# Designing a nanobody against a Bacillota UPF0102 protein

Target, UPF0102 protein SAMN04515656_102210 from Bacillota (possibly one domain of it): MSKKENKKKGDWGEGQALDILMGKGHCLLAKNYRCKMGEVDLITRLGDTIVFTEVKYRSGLAYGTPGQAVDYRKQRHIVNTALCYIKQKHLFQENVRFDVIELLDSKEGLVANHIENAFLMAF

Starting nanobody: QVQLVESGGGLVQAEGSLRLSCLVSGDVPNYLAVGWYRQAPGKQREFVARIFVNSEADYADSVRGRFTISKDNSKKTLYLQMGSLQPEDTAVYYCRLMGSRSYWGQGTQVTVSS

Modelled complex:
């Protein structure tokens, strides 16, 4: 795939992920938020919680295959970027949640796996 | 589930010092900050101090210069070193982890006598 086709597929995948989140009651706050510490694909609000979502577009097997965890370095970047956002928007009273949405484009259509609270860390 | 247990509270004379501890146990979710809040009788719970995941610390103006927050990751413990205590610091002190929800401890009483 060309770089243009990969960007278009990525934008489409993020759009599908956002539709899933909005169907669950999320309100969009930001897309592709970036600061010096990293980037986050989707930032939404669900009640009193700010949700930071990483969208993973997977090629391969059918829905139900266990997704790979977001590696530790990527998790750190997402968490540090979330801190940038919380500080910038002065959202210190809110709760924060880190989700992953895995998208698989299969022969039968799009399959999505929404993993809420996807990161667990040692203190 | 994550659990937070505060300890180290007690009765202390004005100008005295006290160190609070918050033991964090269980499955710790991703978080952006851990910190201390306090609630005096008849008042709303208020921010005291927090330490962010990047190790940066933040303090309420009323305690800046008198209190120091720190954590020991190996002991899974958050600390609040309180110095130059005044009667106005009398409150129940709560540990908070800022994660998928606010996770709170049960609190430890600090009473500062004049």
């Amino acid at each position: 795939m060309s770089k243009k086709e990969n960007k278009k597929k990525g934008d489409w995948g993020e759009g599908q992920a956002l539709d899933i989140l909005m169907g669950k009651g999320h309100c969009l706050l930001a897309k592709n938020y970036r600061c010096k510490m990293g980037e986050v694909d989707l930032i939404t609000r669900l009640g009193d919680t700010i949700v930071f979502t990483e969208v993973k577009y997977r090629s391969g097997l059918a829905y139900g295959t266990p997704g790979q965890a977001v590696d530790y370095r990527k998790q750190r970047h997402i968490v540090n970027t979330a801190l940038c956002y919380i500080k910038q928007k002065h959202l210190f009273q809110e709760n924060v949640r880190f989700d992953v949405i895995e998208l698989l484009d299969s022969k039968e259509g799009l399959v999505a796996n929404h993993i809420e609270n996807a990161f667990l860390m040692a203190f | 589930q994550v659990q937070l247990v505060e300890s180290g509270g007690g009765l202390v004379q004005a100008e005295g010092s006290l160190r609070l501890s918050c033991l964090v146990s269980g499955d710790v979710p991703n978080y952006l900050a851990v910190g201390w809040y306090r609630q005096a009788p008849g008042k709303q719970r208020e921010f005291v101090a927090r330490i962010f995941v990047n190790s940066e610390a933040d303090y309420a103006d009323s305690v800046r210069g008198r209190f120091t927050i720190s954590k020991d990751n190996s002991k899974k413990t958050l600390y609040l070193q309180m110095g130059s205590l005044q009667p106005e610091d009398t409150a129940v002190y709560y540990c908070r982890l800022m994660g998928s929800r606010s996770y709170w401890g049960q609190g430890t009483q600090v009473t500062v006598s004049s």

The site includes a target helix bearing Leu83 and Lys87, a loop around Phe92, a strand through Asn95, Val96 and Phe98, and the tail ending at Phe123. Numbering runs sequentially along each chain and follows no antibody scheme. Every structure and effect here comes from prediction, with no binding measured. Each design is made from, and compared with, the best design so far.

## Around target Phe92

What does Arg96Ser do in the binder's CDR3?

Result: The predicted effect is neutral, and arginine stays. Its hydrogen bond to the backbone of target Phe92 goes, as do CDR3's backbone bonds to target Asn95 and Val96. Binder Arg101 gains a salt bridge to target Glu94, which may compensate.

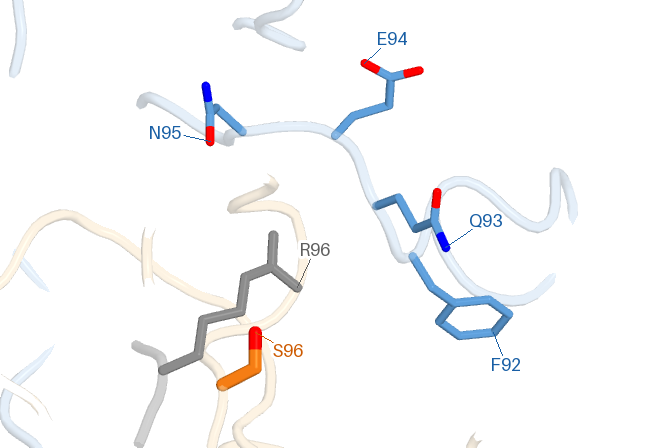
Arg96Ser near target Phe92, Gln93, Glu94 and Asn95, with the old side chain gray, the new one orange and the target blue. Only one of the repeated predictions is pictured each time, with dashes for its possible hydrogen bonds; the description keeps to bonds found in a majority of the models.

How does Arg50Glu, in CDR2, fare?

Result: The calculation disfavors it. Arginine lies against target Phe92, whereas the glutamate design has no reliable placement. A long, positive side chain may suit the aromatic ring better than a shorter, negative one.

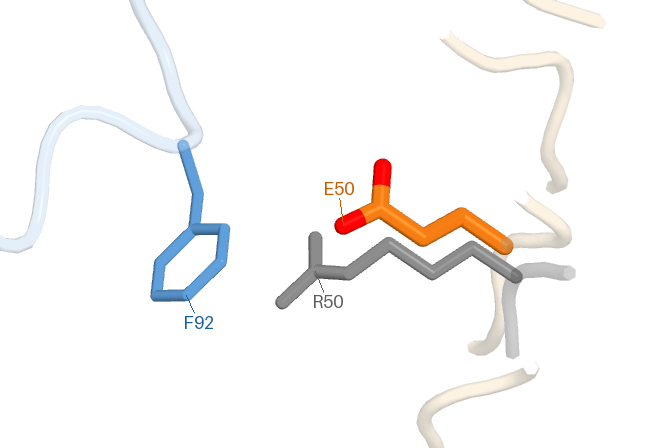
Arg50Glu beside target Phe92.

What follows from Val28Ile in CDR1 together with Met98Ile in CDR3?

Result: A large predicted gain, and both substitutions are carried forward. Binder position 28 gives up its contact with target Phe123, and position 98 leaves target Phe92 to graze Glu94. Meanwhile binder Tyr37, Phe47 and Arg50 gain contacts with target Leu91 and Phe92. The benefit may come from this reseating, but neither isoleucine can be credited alone.

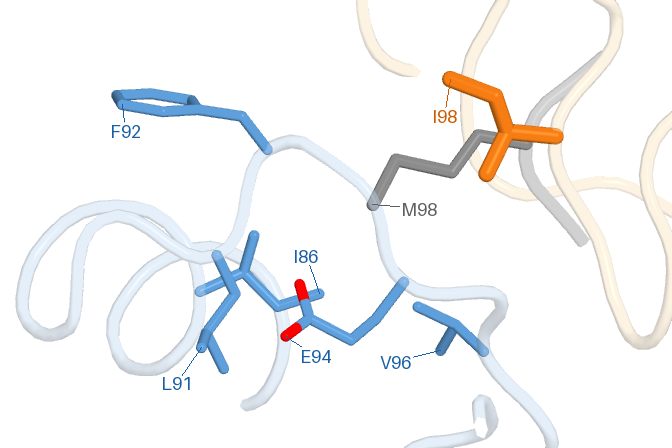
Met98Ile among target Ile86, Leu91, Phe92, Glu94 and Val96.

## Along the target's strand and tail

What happens with Ser100Ala in CDR3?

Result: This design is expected to be a much weaker binder. Serine pairs its backbone with target Val96 and rests against target Arg97, while alanine only brushes Glu94 and Asn95. The new contacts at target Leu91 and Phe92 also disappear. Although the pairing uses backbone atoms, the hydroxyl may help hold the loop in shape for it.

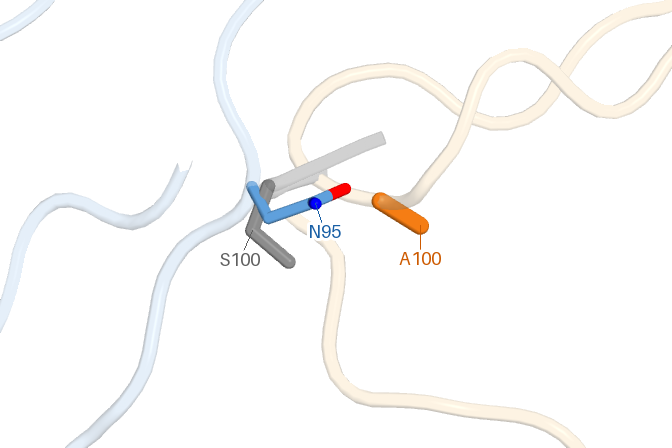
Ser100Ala near target Asn95, with the old binder laid onto the new pose.

How do Val53Leu in CDR2 and Arg96Val in CDR3 work together?

Result: The pair is strongly disfavored by the calculation, which cannot place the binder with confidence. Binder Val53 only skims target Met121, but Arg96 hydrogen-bonds to target Phe92, Gln93 and Asn95. A valine side chain cannot make such bonds, yet serine was tolerated here on the starting design, so the cause remains uncertain.

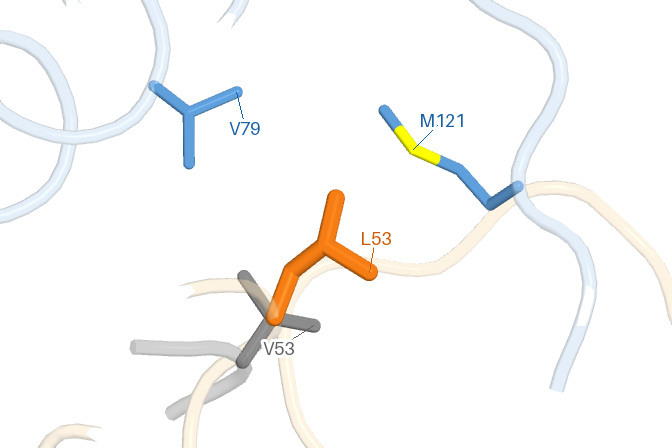
Val53Leu near target Val79 and Met121.

What is the effect of Tyr31Met in CDR1?

Result: Predicted binding is about the same, and tyrosine is retained. Light contact with target Met121 and Ala122 gives way to methionine resting on Phe123, while binder Asp58 loses target Lys87. The aromatic ring seems dispensable in this setting.

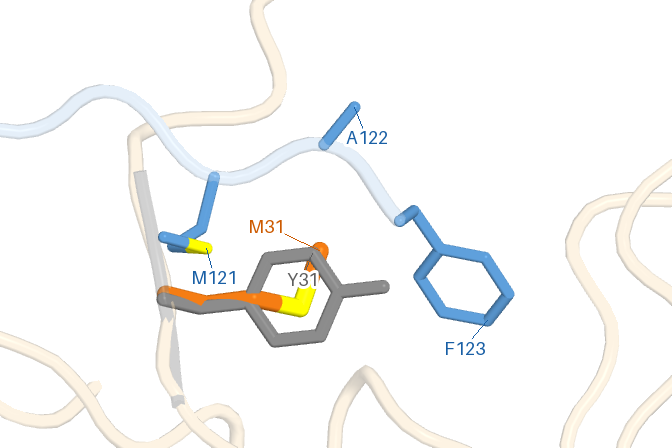
Tyr31Met beside target Met121, Ala122 and Phe123.

And Asn30Leu, next door in CDR1?

Result: A predicted loss. Asparagine touches target Leu120, whereas leucine nestles among Val79, Phe98, Phe119 and Met121 and bonds backbone to backbone with Phe119. That greasy patch suits leucine, but binder Tyr37, Phe47 and Arg50 lose their hold on target Leu91 and Phe92. The local fit may come at the expense of the whole pose.

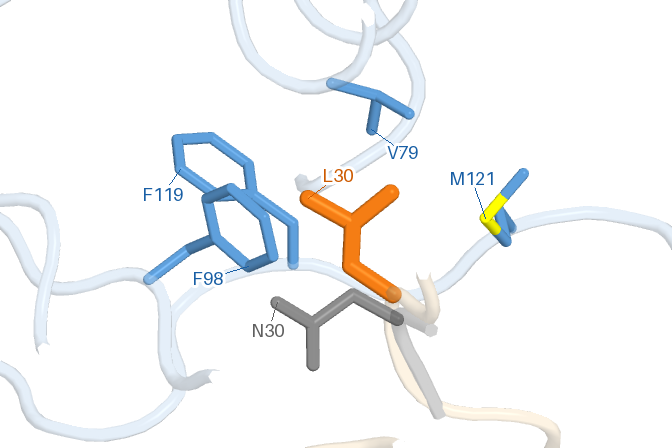
Asn30Leu among target Val79, Phe98, Phe119 and Met121, with the old binder laid onto the new pose.

What comes of combining Tyr31Trp in CDR1 with Ser100Gly in CDR3?

Result: The calculation gives a large loss. Tryptophan reaches target Phe123, and glycine keeps the backbone pairing with target Val96 but drops serine's contact with Arg97. The same contacts at target Leu91 and Phe92 are lost again. The alanine result makes removal of serine a plausible cause, though tryptophan may contribute.

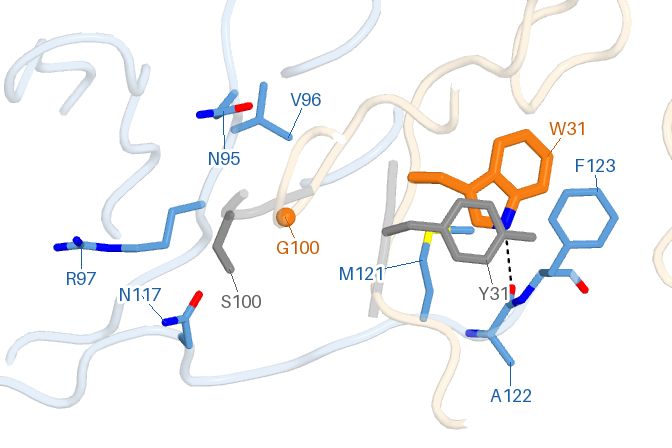
Ser100Gly and Tyr31Trp with target Asn95 to Arg97 and Met121 to Phe123.

How does CDR3 respond to Gly99Tyr?

Result: The design is expected to bind more weakly. Tyrosine preserves glycine's backbone bond to target Val96, spreads across Val96, Arg97, Phe98 and Leu120, and hydrogen-bonds to the Phe119 backbone. Binder Arg96, however, loses its bond to target Phe92. The added surface may not repay the loss of glycine's backbone freedom.

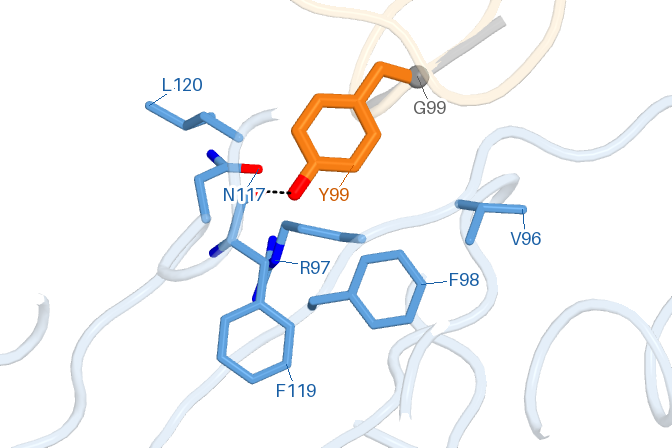
Gly99Tyr near target Val96, Arg97, Phe98, Phe119 and Leu120.

What about Ser102Thr, further along CDR3?

Result: This substitution is disfavored by the calculation. Serine bonds to target Asn95 through both backbone and side chain, while threonine keeps only the side-chain bond. Binder Arg96 also lets go of target Phe92. The extra methyl group may disturb a close polar fit.

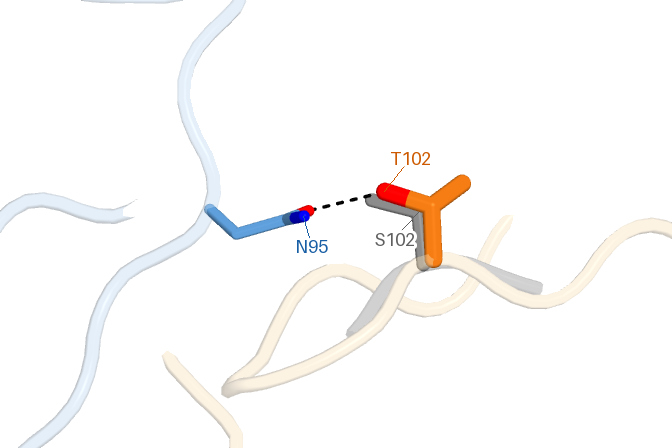
Ser102Thr beside target Asn95.

## The target's loop and the adjoining strand

What does Ala33Met do in CDR1?

Result: It brings a predicted gain and joins the best design so far. Alanine makes no lasting contact, but methionine is long enough to meet target Phe92, a good partner for a flexible, nonpolar chain. Binder Phe52 returns to that ring, and Val34 and Asn73 regain target Phe123. The earlier contacts of binder Tyr37, Phe47 and Arg50 at the loop go, so that arrangement appears to be replaceable.

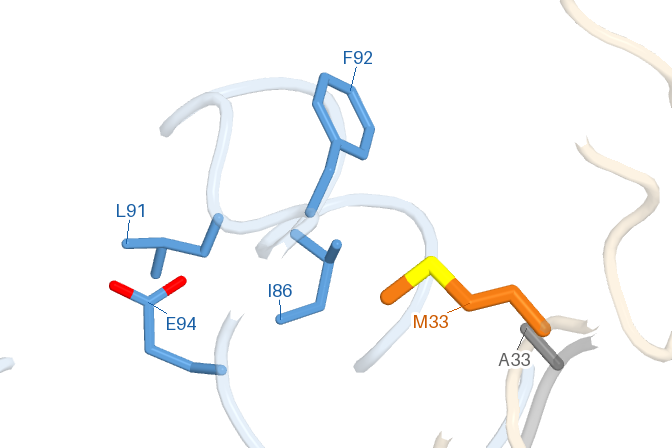
Ala33Met among target Ile86, Leu91, Phe92 and Glu94.

How does the isomeric swap Ile98Leu fare in CDR3?

Result: A much weaker binder is expected. Both side chains make only glancing contact with the target's Phe92 to Asn95 stretch, although binder Arg96 loses its bond to target Gln93. These contacts hardly explain so large an effect. Isoleucine's branch near the backbone may favor the extended shape CDR3 needs.

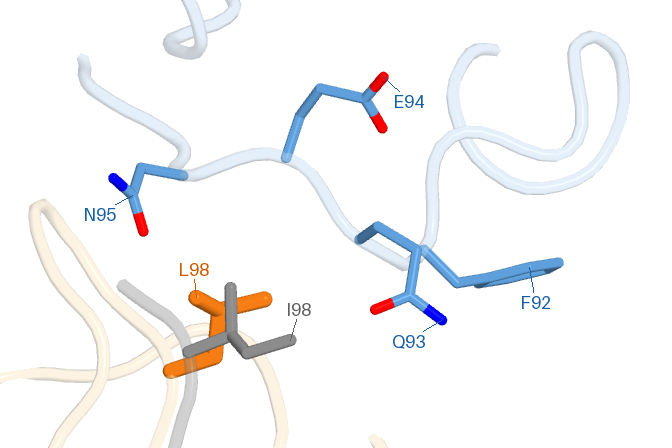
Ile98Leu beside target Phe92, Gln93, Glu94 and Asn95.

What happens with Gly99Asp in CDR3?

Result: The predicted loss is large. The backbone bond to target Val96 survives, and the contacts offer no explanation. Since tyrosine is also disfavored, this position probably prefers no side chain, and a charge near the nonpolar strand residues could add a further cost.

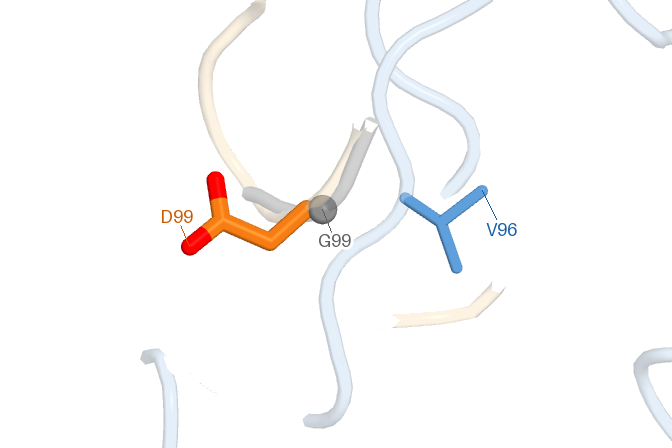
Gly99Asp beside target Val96.

What follows from Arg50Thr in CDR2 with Leu97Asp in CDR3?

Result: The calculation strongly disfavors the pair and finds no dependable binding arrangement. Beforehand, binder Arg50 lies against target Phe92 and binder Leu97 against target Phe123. Threonine has less reach, and aspartate is a poor partner for an aromatic face. Either substitution could be responsible.

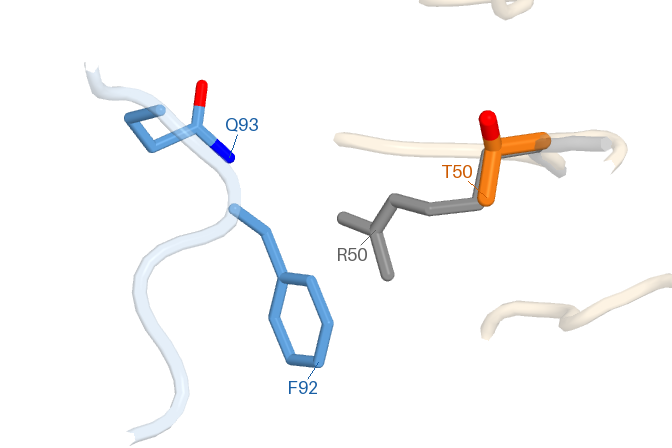
Arg50Thr near target Phe92 and Gln93, with the variant laid onto the earlier design's pose.

How do Met33Ser in CDR1 and Arg101Gly in CDR3 fare together?

Result: Together they give a predicted loss. Serine gives up methionine's contact with target Phe92, while binder position 101 grazes target Asn95 either way. This fits the advantage of methionine over alanine, though a more flexible CDR3 could also matter.

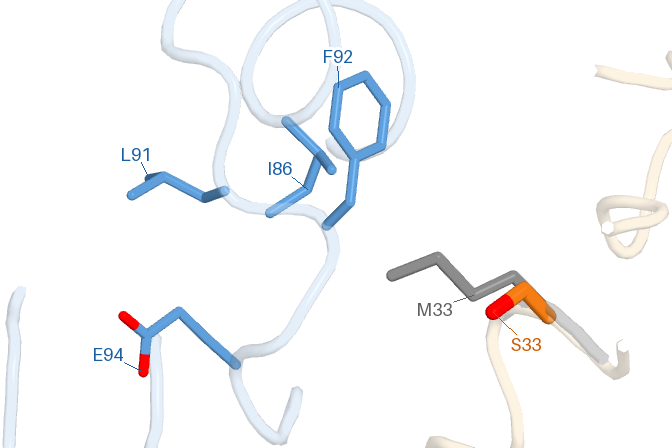
Met33Ser among target Ile86, Leu91, Phe92 and Glu94.

What does Arg96Asn do in CDR3?

Result: The calculation shows essentially no change, so arginine remains. Its hydrogen bond to target Gln93 fades to a light touch, while binder Ser102 gains a bond to target Asn95. As with serine, a smaller polar residue seems adequate here.

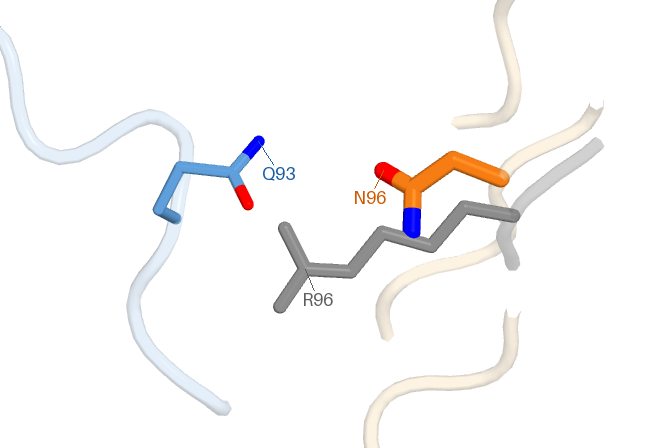
Arg96Asn beside target Gln93.

## Facing the target's helix

What is the effect of Pro29Asp in CDR1 with Asn54Lys in CDR2?

Result: Predicted binding holds level, and neither substitution is kept. Aspartate, like proline, only skims the target's tail. Lysine extends asparagine's contact with target Leu83 to Asn80 and Phe123, but binder Val24, Tyr31 and Val34 lose Phe123. The gains and losses may cancel.

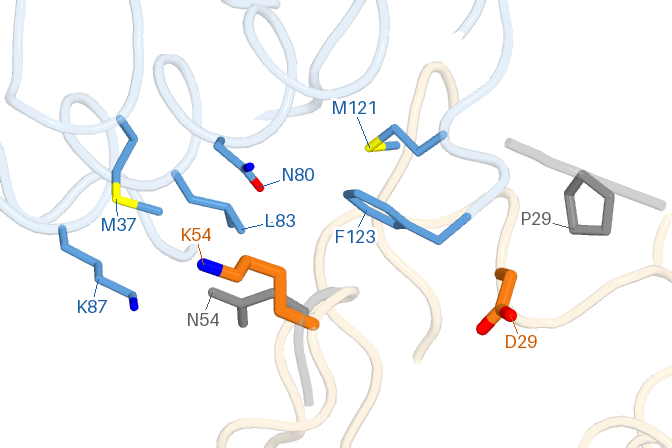
Asn54Lys and Pro29Asp with target Asn80, Leu83, Lys87, Met121 and Phe123.

How does Leu32Ile fare in CDR1?

Result: It is favored by the calculation and becomes part of the best design so far. Both isomers sit against target Leu83, Val96 and Phe98, a nonpolar patch between helix and strand. Binder Ser102 gains a bond to target Asn95, but that also appears in neutral designs. Isoleucine may simply fit better, a difference these contacts cannot resolve.

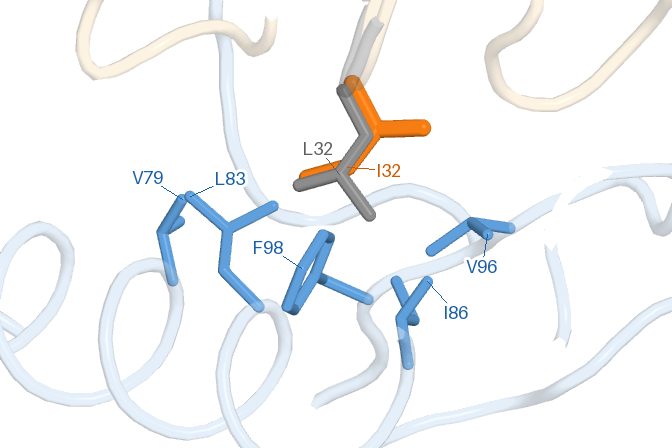
Leu32Ile among target Val79, Leu83, Ile86, Val96 and Phe98.

What comes of Asn54Leu with Glu56Asp, both in CDR2?

Result: A weaker binder is expected. Leucine leaves asparagine's partner, target Leu83, for Arg76, Val79 and Met121. The shorter aspartate loses glutamate's salt bridge to target Lys87, which bonds to binder Ser55 instead. Either the shifted packing or the missing charge pair could account for the loss.

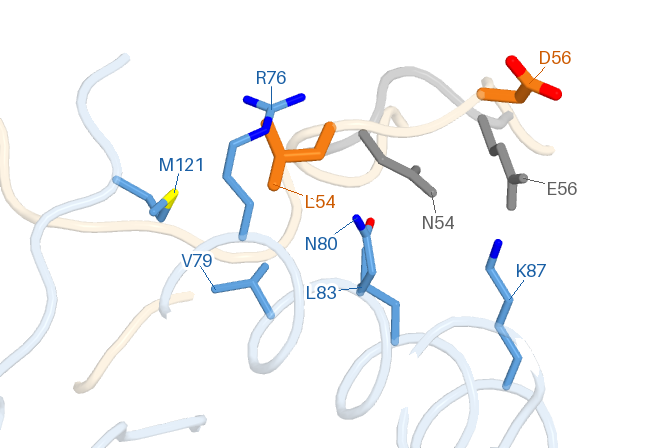
Asn54Leu and Glu56Asp with target Arg76, Val79, Leu83, Lys87 and Met121.

## What this target wants

The best design overall carries Val28Ile, Leu32Ile, Ala33Met and Met98Ile. It shows a large predicted gain over the start, with a confidently modelled interface.

Its sequence: QVQLVESGGGLVQAEGSLRLSCLVSGDIPNYIMVGWYRQAPGKQREFVARIFVNSEADYADSVRGRFTISKDNSKKTLYLQMGSLQPEDTAVYYCRLIGSRSYWGQGTQVTVSS

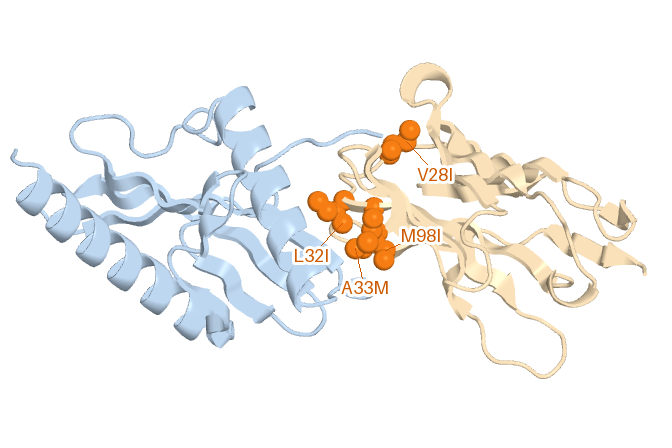
The whole final complex, with the target pale blue, the binder pale orange and side chains that differ from the start as orange spheres.

The predictions favor well-shaped nonpolar side chains in CDR1: Ile32 against target Leu83, Val96 and Phe98, and Met33 against target Phe92. Binder Arg50 and Phe52 also contact Phe92, and both designs replacing Arg50 lose their pose. Binder Glu56 pairs with target Lys87, while CDR1 and nearby framework residues surround target Phe123, although those contacts are less well tested individually.

In CDR3, the predictions favor Ile98 over leucine, glycine at 99, and serines at 100 and 102, with the last three bonding to target Val96 and Asn95. Binder position 96 tolerates smaller polar residues, and position 31 tolerates methionine.

The calculations argue against a side chain at binder position 99, an acid at 50, leucine at 30, and even conservative changes to the CDR3 serines. At this site, extra contacts alone are a poor guide to predicted binding, and the shape of each side chain appears to matter more.